User: The target is a CC/Se motif family (seleno)protein from Sporomusaceae, possibly just one domain of it: MLTFTEPARSLAREKKKPVYLEMAPIINECCFAMRESPAVRFGEPRDKSLYQLASIEGLSVYVPKELPDIPLKINVRNILGWKTLFVEGWKLA

The starting antibody Fv, numbered sequentially along each chain: VH: QVQLLESGAELARPGASVKLSCKASGYSVGDGIWQWVRQRPGQGLEWIGAINADDDEIRYSQKFKGKATLTADTSSSTASMQLSSLASEDSAVYYCARIVNLIEYWGQGTSVTVSS VL: DIQMTQSPSSLSASLGGKVTITCKANQDISKSLAWYQHKPGKGPRLLIYYASNLESGISSRFSGSGSGRDYSFSISNLEPEDAATYYCLQYYGYASTFGGGTKLEIK

Predicted complex (target, then binder):
Amino acid sequence: MLTFTEPARSLAREKKKPVYLEMAPIINECCFAMRESPAVRFGEPRDKSLYQLASIEGLSVYVPKELPDIPLKINVRNILGWKTLFVEGWKLA
Amino acid sequence: QVQLLESGAELARPGASVKLSCKASGYSVGDGIWQWVRQRPGQGLEWIGAINADDDEIRYSQKFKGKATLTADTSSSTASMQLSSLASEDSAVYYCARIVNLIEYWGQGTSVTVSS
Amino acid sequence: DIQMTQSPSSLSASLGGKVTITCKANQDISKSLAWYQHKPGKGPRLLIYYASNLESGISSRFSGSGSGRDYSFSISNLEPEDAATYYCLQYYGYASTFGGGTKLEIK
Repeated sequence: MLTFTEPARSLAREKKKPVYLEMAPIINECCFAMRESPAVRFGEPRDKSLYQLASIEGLSVYVPKELPDIPLKINVRNILGWKTLFVEGWKLA
Repeated sequence: QVQLLESGAELARPGASVKLSCKASGYSVGDGIWQWVRQRPGQGLEWIGAINADDDEIRYSQKFKGKATLTADTSSSTASMQLSSLASEDSAVYYCARIVNLIEYWGQGTSVTVSS
Repeated sequence: DIQMTQSPSSLSASLGGKVTITCKANQDISKSLAWYQHKPGKGPRLLIYYASNLESGISSRFSGSGSGRDYSFSISNLEPEDAATYYCLQYYGYASTFGGGTKLEIK
């Protein structure tokens, strides 16, 4: 289940673009495969066939078909003066 | 570890343009923010601008508006800066940086020399 | 663009000692201030962000403080590799700006 914090919703509304989650490459390391947290980007993904478009809390969101069914929350952070969205709740493996 | 691979040194004539590039190795899906900084001989660091490839937001120092043009491509993990209308005061070492999960990775610098 | 006044422009100190560098902004920057180390032949290195937060992998010998317009940066227990030029950078405004820099010599 994917949710947004209120600051994340506000930022996304301000951008006036859809949001998409870009999956990281799978990294094979000793005995298992791992993935880093997805990136949160604005606009439309290059290959829409890998995604399902959903309305989440009033926002248009391209959700990757391979996104795990785990609790995920999109929050905002300040990266040296840049407000960006990021995914909380991501677990490796 | 992310490493930044920069384009090579440039020698240019006044009025010309050059394009510097910076590529991240060891791809990461982190933030798409890239910064550009320069240091002229005997001077301090000057912030030129930055680009967030995640939403195409670009910010320039007032001094470098019209001088620098920033682009970035997340699919190739590459950022570029074009410097136009070069003058002798543009001779400097230029640095790029990429921010990944609140960690900054910096290039070692690319020299640009403008001479007639 | 926001102006940063950094002082001193240079200083010299002994191994094991402590130094303090200051930056003053011409307006309130709400702790949106970073400190960088720069050595010849290398790219800058982020040490501190948000006025007082150590970057990952940076020694706790480096510290920062301040609010509003006035900010300080200190290095304790100086080591030979601390010889470098140090810069503050504000990132509150639309465009960021560096202070003029402080060249630190050890001896």

All structures here are computed, as is every verdict on whether binding rises, falls or holds; nothing is measured.

True or false: a variant with VH Ile33Phe, Arg59Tyr and Glu104Leu is predicted to outperform the starting design.

Reply: False, it is predicted to underperform badly. Originally, VH Ile33 in CDR-H1 touches target Ile79 and Trp82, VH Arg59 in CDR-H2 rests on Trp82 and hydrogen-bonds to the Gly81 backbone, and VH Glu104 in CDR-H3 meets Leu80. The variant has no reliable placement, so the loss cannot be traced to one substitution.

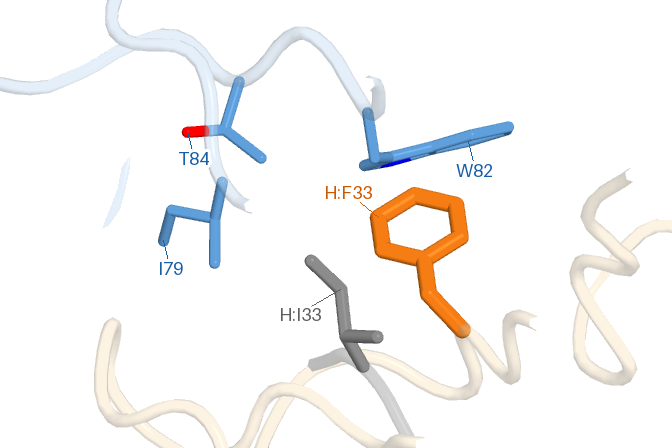
VH Ile33Phe near target Ile79, Trp82 and Thr84, with the old side chain gray, the new one orange and target residues blue. Each close-up shows one of several predicted models, with close polar atoms joined by dashes; the discussion ignores those that don't recur across predictions.

User: Do VH Asp31Ile, Asn52Arg and Leu102Asn sacrifice binding strength?

Reply: Yes, predicted strength falls. In CDR-H1, VH Ile31 reaches target Ala39 and Arg41, where aspartate had no steady partner. In CDR-H2, VH Arg52 keeps the Trp82 contact and bonds to the Lys83 backbone, but brings positive charge close to Lys15. VH Asn102 in CDR-H3 only grazes Ile79, which leucine lay against. VH Asp54 also loses its Arg41 salt bridge and Phe42 backbone bond. Repulsion and lost anchoring plausibly outweigh the gains.

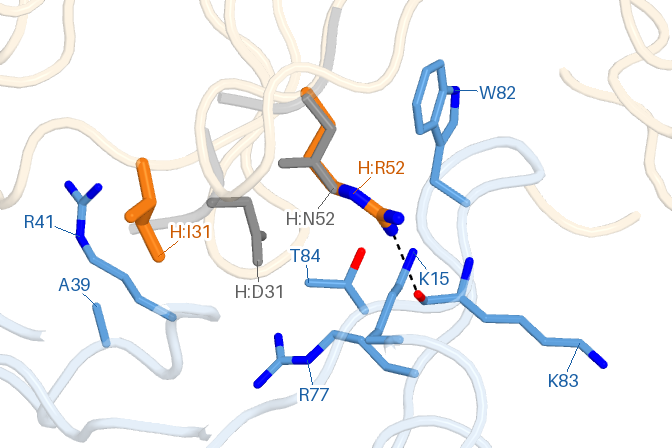
VH Asn52Arg and Asp31Ile with target residues including Lys15, Ala39, Arg41 and Trp82.

User: Do VH Ile33Met, Asn52Asp and Asp54Phe weaken or strengthen binding?

Reply: They weaken it sharply in the prediction, leaving no dependable pose. Phenylalanine cannot reproduce the salt bridge from VH Asp54, in CDR-H2, to target Arg41, and the other substitutions alter side chains touching Trp82. Any of them could contribute.

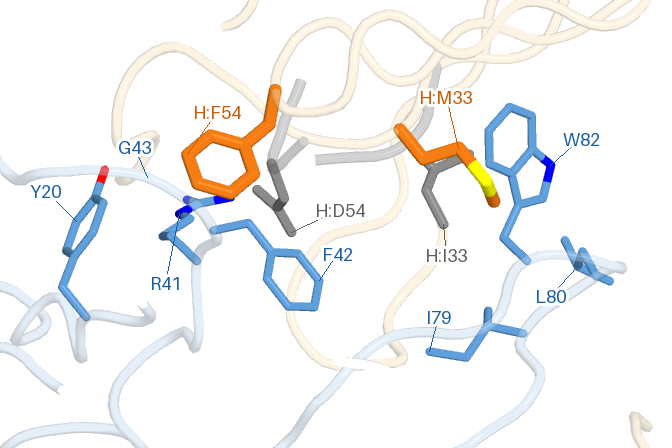
VH Asp54Phe and Ile33Met near target Arg41, Phe42, Ile79 and Trp82.

User: Is binding preserved with VH Ile33Val, VH Arg59Pro and VL Tyr91Thr?

Reply: No, predicted binding is greatly reduced, and the complex is uncertain. Valine shortens the side chain facing target Ile79 and Trp82, proline cannot donate arginine's hydrogen bond to Gly81, and threonine removes the CDR-L3 ring beside Leu80. Together they probably leave this hydrophobic patch poorly covered.

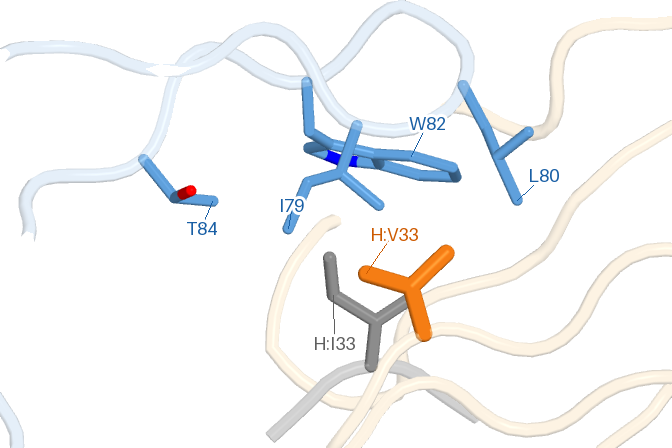
VH Ile33Val beside target Ile79, Leu80, Trp82 and Thr84.

User: Do VH Tyr27Lys, VH Asp55Gly and VL Tyr91Lys cost us anything?

Reply: Yes, much of the predicted binding, with no credible pose remaining. Lysines replace the rings against target Pro25 and Leu80, and glycine removes the CDR-H2 side chain that touches Phe42 and pairs with Lys15. Added positive charge may also suit this lysine- and arginine-rich surface poorly.

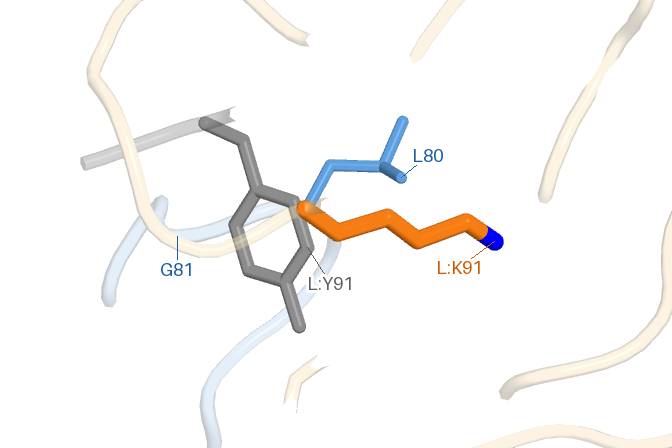
VL Tyr91Lys beside target Leu80 and Gly81.

User: True or false: VH Val29Leu with Asp55Thr would outperform the starting design.

Reply: False, the pair is predicted to underperform. VH Leu29 in CDR-H1 keeps valine's contact with target Ala24 but trades Glu22 for Ala39. VH Thr55 still touches Lys15 and Phe42, yet cannot form aspartate's salt bridge to Lys15, a plausible source of the loss. The starting sequence remains the working design.

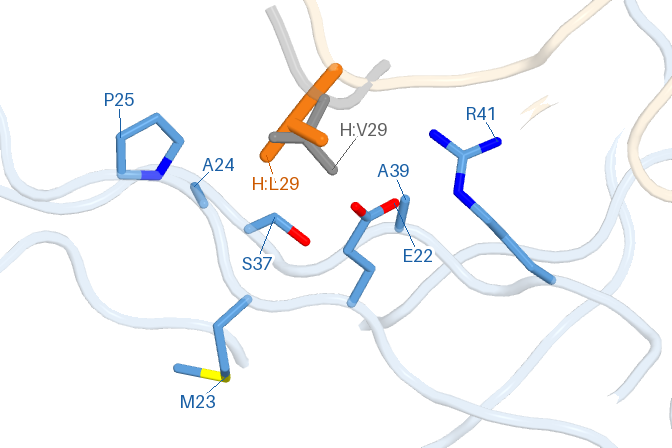
VH Val29Leu among target residues including Glu22, Ala24 and Ala39.

User: Do VH Val29Leu, Asn52Tyr and Asp55Thr sacrifice binding strength?

Reply: No, predicted strength improves, and this becomes the working design. Asparagine at VH 52 touched only target Trp82, whereas tyrosine spans Phe42, Trp82 and Thr84. VH Leu29 now meets Glu22, Ala24 and Ala39. The gain comes although VH Thr55 still lacks the Lys15 bridge, VH Ile33 leaves Ile79 and VH Asp54 loses its backbone bond to Phe42.

Only Asn52Tyr separates this step from the previous one, so it earns the credit in this background. Its broad ring probably covers the target's aromatic strand surface better than a small amide does.

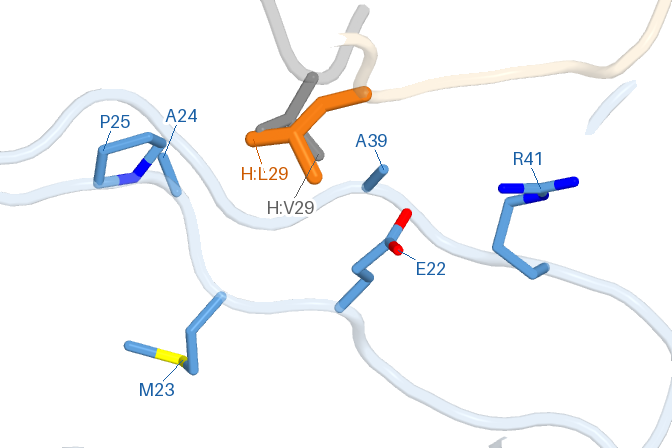
VH Val29Leu with target Glu22, Ala24, Ala39 and neighboring residues.

User: Do VH Asp54Met and VL Tyr91Leu weaken or strengthen binding?

Reply: They weaken predicted binding severely, and the docking becomes unreliable. In the working design, VH Asp54 pairs with target Arg41 and touches Phe42, while VL Tyr91 covers Leu80 and Gly81. Methionine lacks the charge and leucine the flat ring; either might matter.

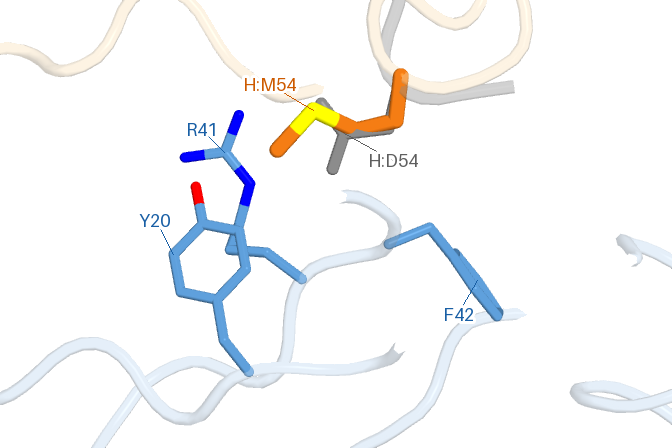
VH Asp54Met near target Tyr20, Arg41 and Phe42, overlaid on the working design's pose.

User: Is binding preserved with VH Gly32Tyr, Arg59Gln and Glu104Ile?

Reply: No, it is predicted to drop steeply, with no trustworthy arrangement. Tyrosine adds bulk in CDR-H1 where glycine just brushes target Arg41. Glutamine may be too short to replace VH Arg59 at Gly81 and Trp82, and isoleucine changes the contact with Leu80. Their effects cannot be separated.

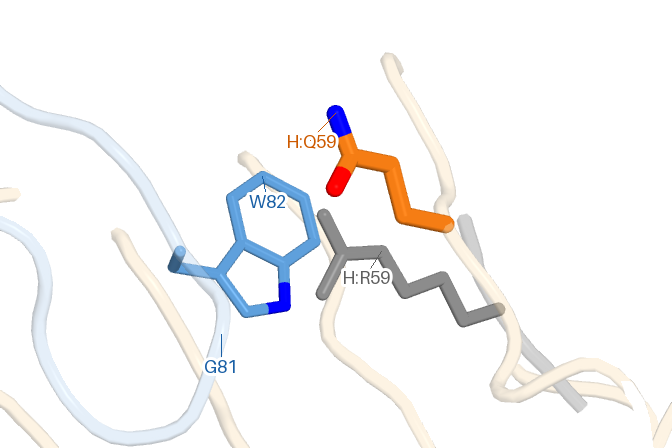
VH Arg59Gln beside target Gly81 and Trp82.

User: Do VH Leu29His and Glu57Tyr cost us anything?

Reply: Yes, the predicted loss is large and no pose is convincing. Histidine puts a polar ring where leucine meets target Glu22, Ala24 and Ala39. VH Glu57 in CDR-H2 touches Trp82 and forms a salt bridge with the helix residue Lys15, which tyrosine cannot do. That pairing may matter more now that VH 55 is neutral.

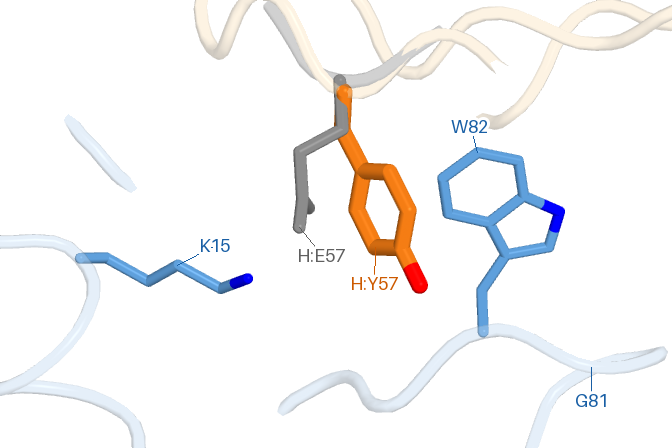
VH Glu57Tyr near target Lys15, Gly81 and Trp82, overlaid on the working design's pose.

User: True or false: VH Asp31Ile, Ala50Ile and Asp54Trp would outperform the working design.

Reply: False, the variant is expected to fall far short and has no secure placement. VH Asp31 currently touches target Thr84, and the small VH Ala50 in CDR-H2 sits against Trp82, where isoleucine might crowd it. Tryptophan also gives up the Arg41 salt bridge. More hydrophobic bulk need not mean a better fit.

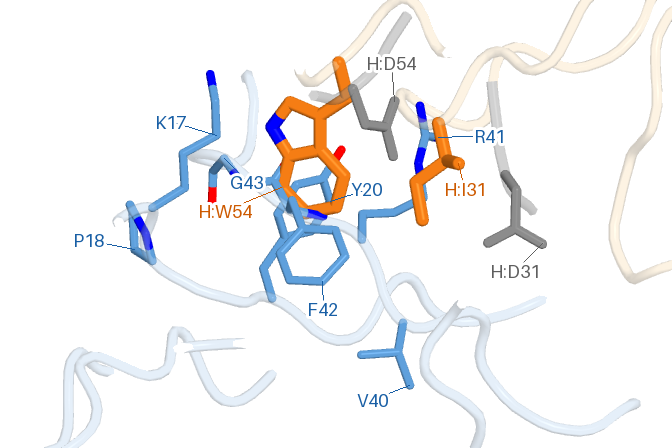
VH Asp54Trp and Asp31Ile near target Tyr20, Arg41 and Phe42, overlaid on the working design's pose.

User: Do VH Thr55Arg and Arg59Gln sacrifice binding strength?

Reply: Yes, heavily, according to the prediction, which yields no reliable complex. VH Thr55 lies against target Lys15 and Phe42, so arginine there could meet repulsion. The other substitution again removes the arginine holding Gly81 and Trp82.

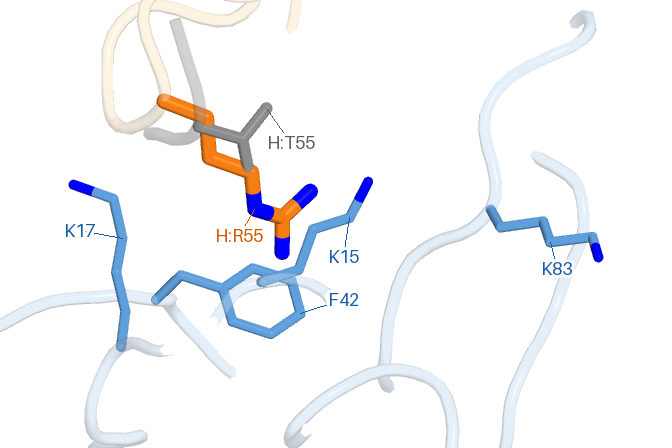
VH Thr55Arg near target Lys15, Lys17, Phe42 and Lys83, overlaid on the working design's pose.

User: Do VH Asp54Glu and Asn101Ala weaken or strengthen binding?

Reply: They weaken computed binding greatly, leaving the pose in doubt. Glutamate keeps the charge facing target Arg41, but its extra carbon may spoil the geometry. Alanine removes the hydrogen bond from VH Asn101 in CDR-H3 to Arg77, so the loss cannot be pinned on glutamate alone.

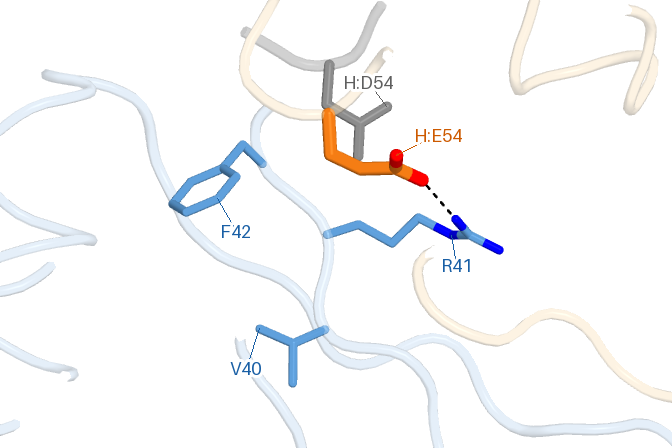
VH Asp54Glu beside target Val40, Arg41 and Phe42.

User: Is binding preserved with VH Gly32Glu and Leu102Glu?

Reply: Preserved and improved, in the prediction, so both enter the working design. The contacts do not explain why. VH Glu32 only skims target Arg41, as glycine did, and VH Glu102 touches Ile79, as leucine did. Meanwhile VH Leu29 loses Glu22 and Ala24, and VH Tyr52 loses Phe42. General attraction toward Arg41 and Arg77 is possible, but no new salt bridge appears.

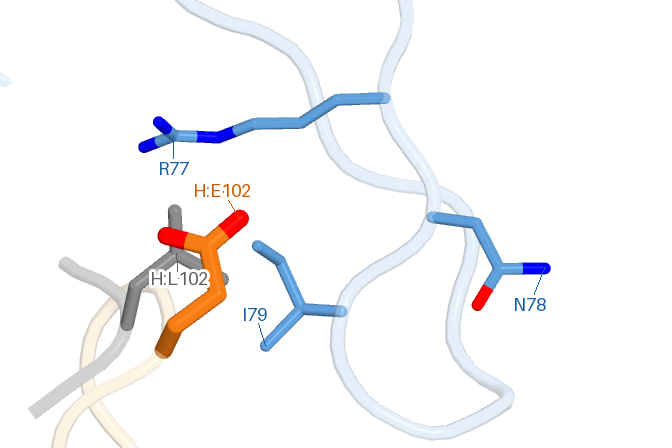
VH Leu102Glu beside target Arg77, Asn78 and Ile79.

User: Do VH Ser28Ile and Asp31Pro cost us anything?

Reply: No, they gain predicted binding and are carried forward. VH Ser28 had been hydrogen-bonding to target Arg41, while isoleucine has no steady partner. VH Pro31 rests on Arg41, whereas aspartate touched Thr84. Nearby, VH Tyr27 gains a hydrogen bond to Glu22, and VH Leu29 recovers Glu22 and Ala24. Proline may hold CDR-H1 in a favorable shape, though neither substitution appears alone.

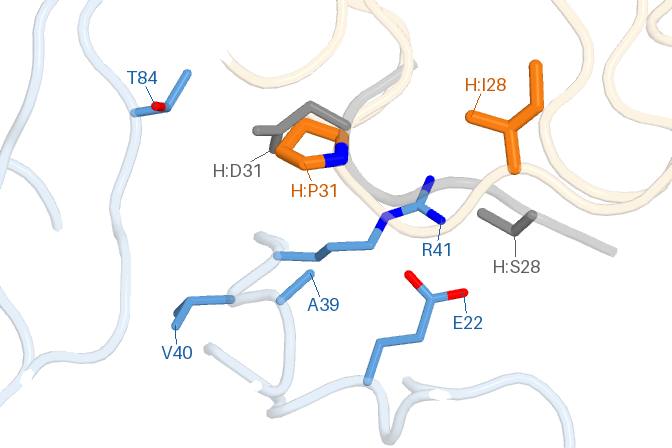
VH Asp31Pro and Ser28Ile with target residues including Glu22, Ala39, Arg41 and Thr84.

User: True or false: VH Glu57Tyr with VL Tyr91Phe would outperform the working design.

Reply: False, it is predicted to do far worse. VH Tyr57 still touches target Lys15 but forfeits the salt bridge. VL Phe91, lacking tyrosine's hydroxyl, keeps Leu80 and loses Gly81. VH Ile99 in CDR-H3 also leaves Leu80. A new hydrogen bond from VL Tyr50 to Asn78 apparently cannot compensate.

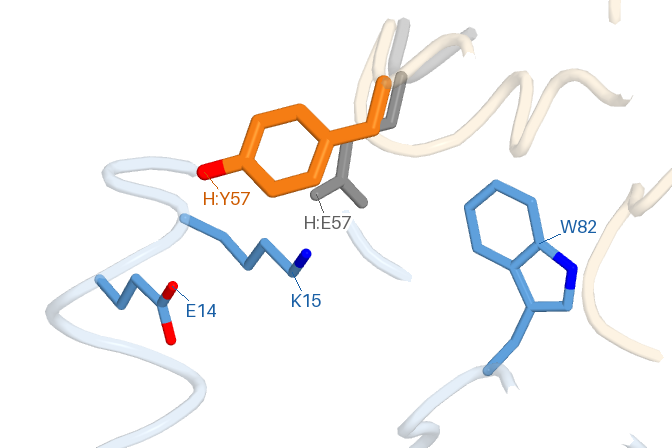
VH Glu57Tyr near target Glu14, Lys15 and Trp82.

User: Which design comes out best, and what does this target want?

Reply: The best carries VH Ser28Ile, Val29Leu, Asp31Pro, Gly32Glu, Asn52Tyr, Asp55Thr and Leu102Glu, with VL unchanged. It is predicted to bind far better than the start, with a confidently modelled interface: VH: QVQLLESGAELARPGASVKLSCKASGYILGPEIWQWVRQRPGQGLEWIGAIYADTDEIRYSQKFKGKATLTADTSSSTASMQLSSLASEDSAVYYCARIVNEIEYWGQGTSVTVSS VL: DIQMTQSPSSLSASLGGKVTITCKANQDISKSLAWYQHKPGKGPRLLIYYASNLESGISSRFSGSGSGRDYSFSISNLEPEDAATYYCLQYYGYASTFGGGTKLEIK

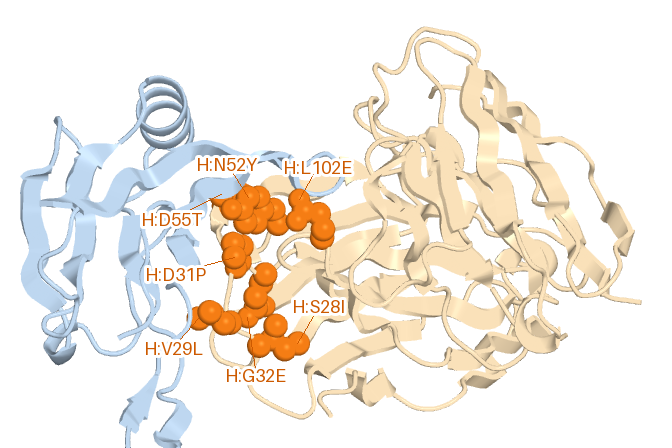
The final complex, with the target pale blue, the binder pale orange and side chains differing from the start as orange spheres.

The predictions favor close coverage of target Leu80, Gly81 and Trp82. VH Tyr52, the best-supported gain, joins VH Ile33, the small Ala50 and the long Arg59 around Trp82. VL Tyr91, VH Ile99 and VH Glu104 meet Leu80.

Around that patch, they favor acidic or polar partners for the target's basic residues: VH Asp54 for Arg41, VH Glu57 for Lys15, VH Asp56 for Lys17 and VH Asn101 for Arg77. In CDR-H1, the favored arrangement has VH Tyr27 at Glu22 and Pro25, an aliphatic VH Leu29 at Ala24 and Ala39, and VH Pro31 against Arg41.

They argue against positive charge near target Lys15 and against replacing VH Ile33, Asp54, Glu57, Arg59 or VL Tyr91. Every variant altering one of those five fares far worse, although each carries other substitutions too, so their individual importance remains an inference.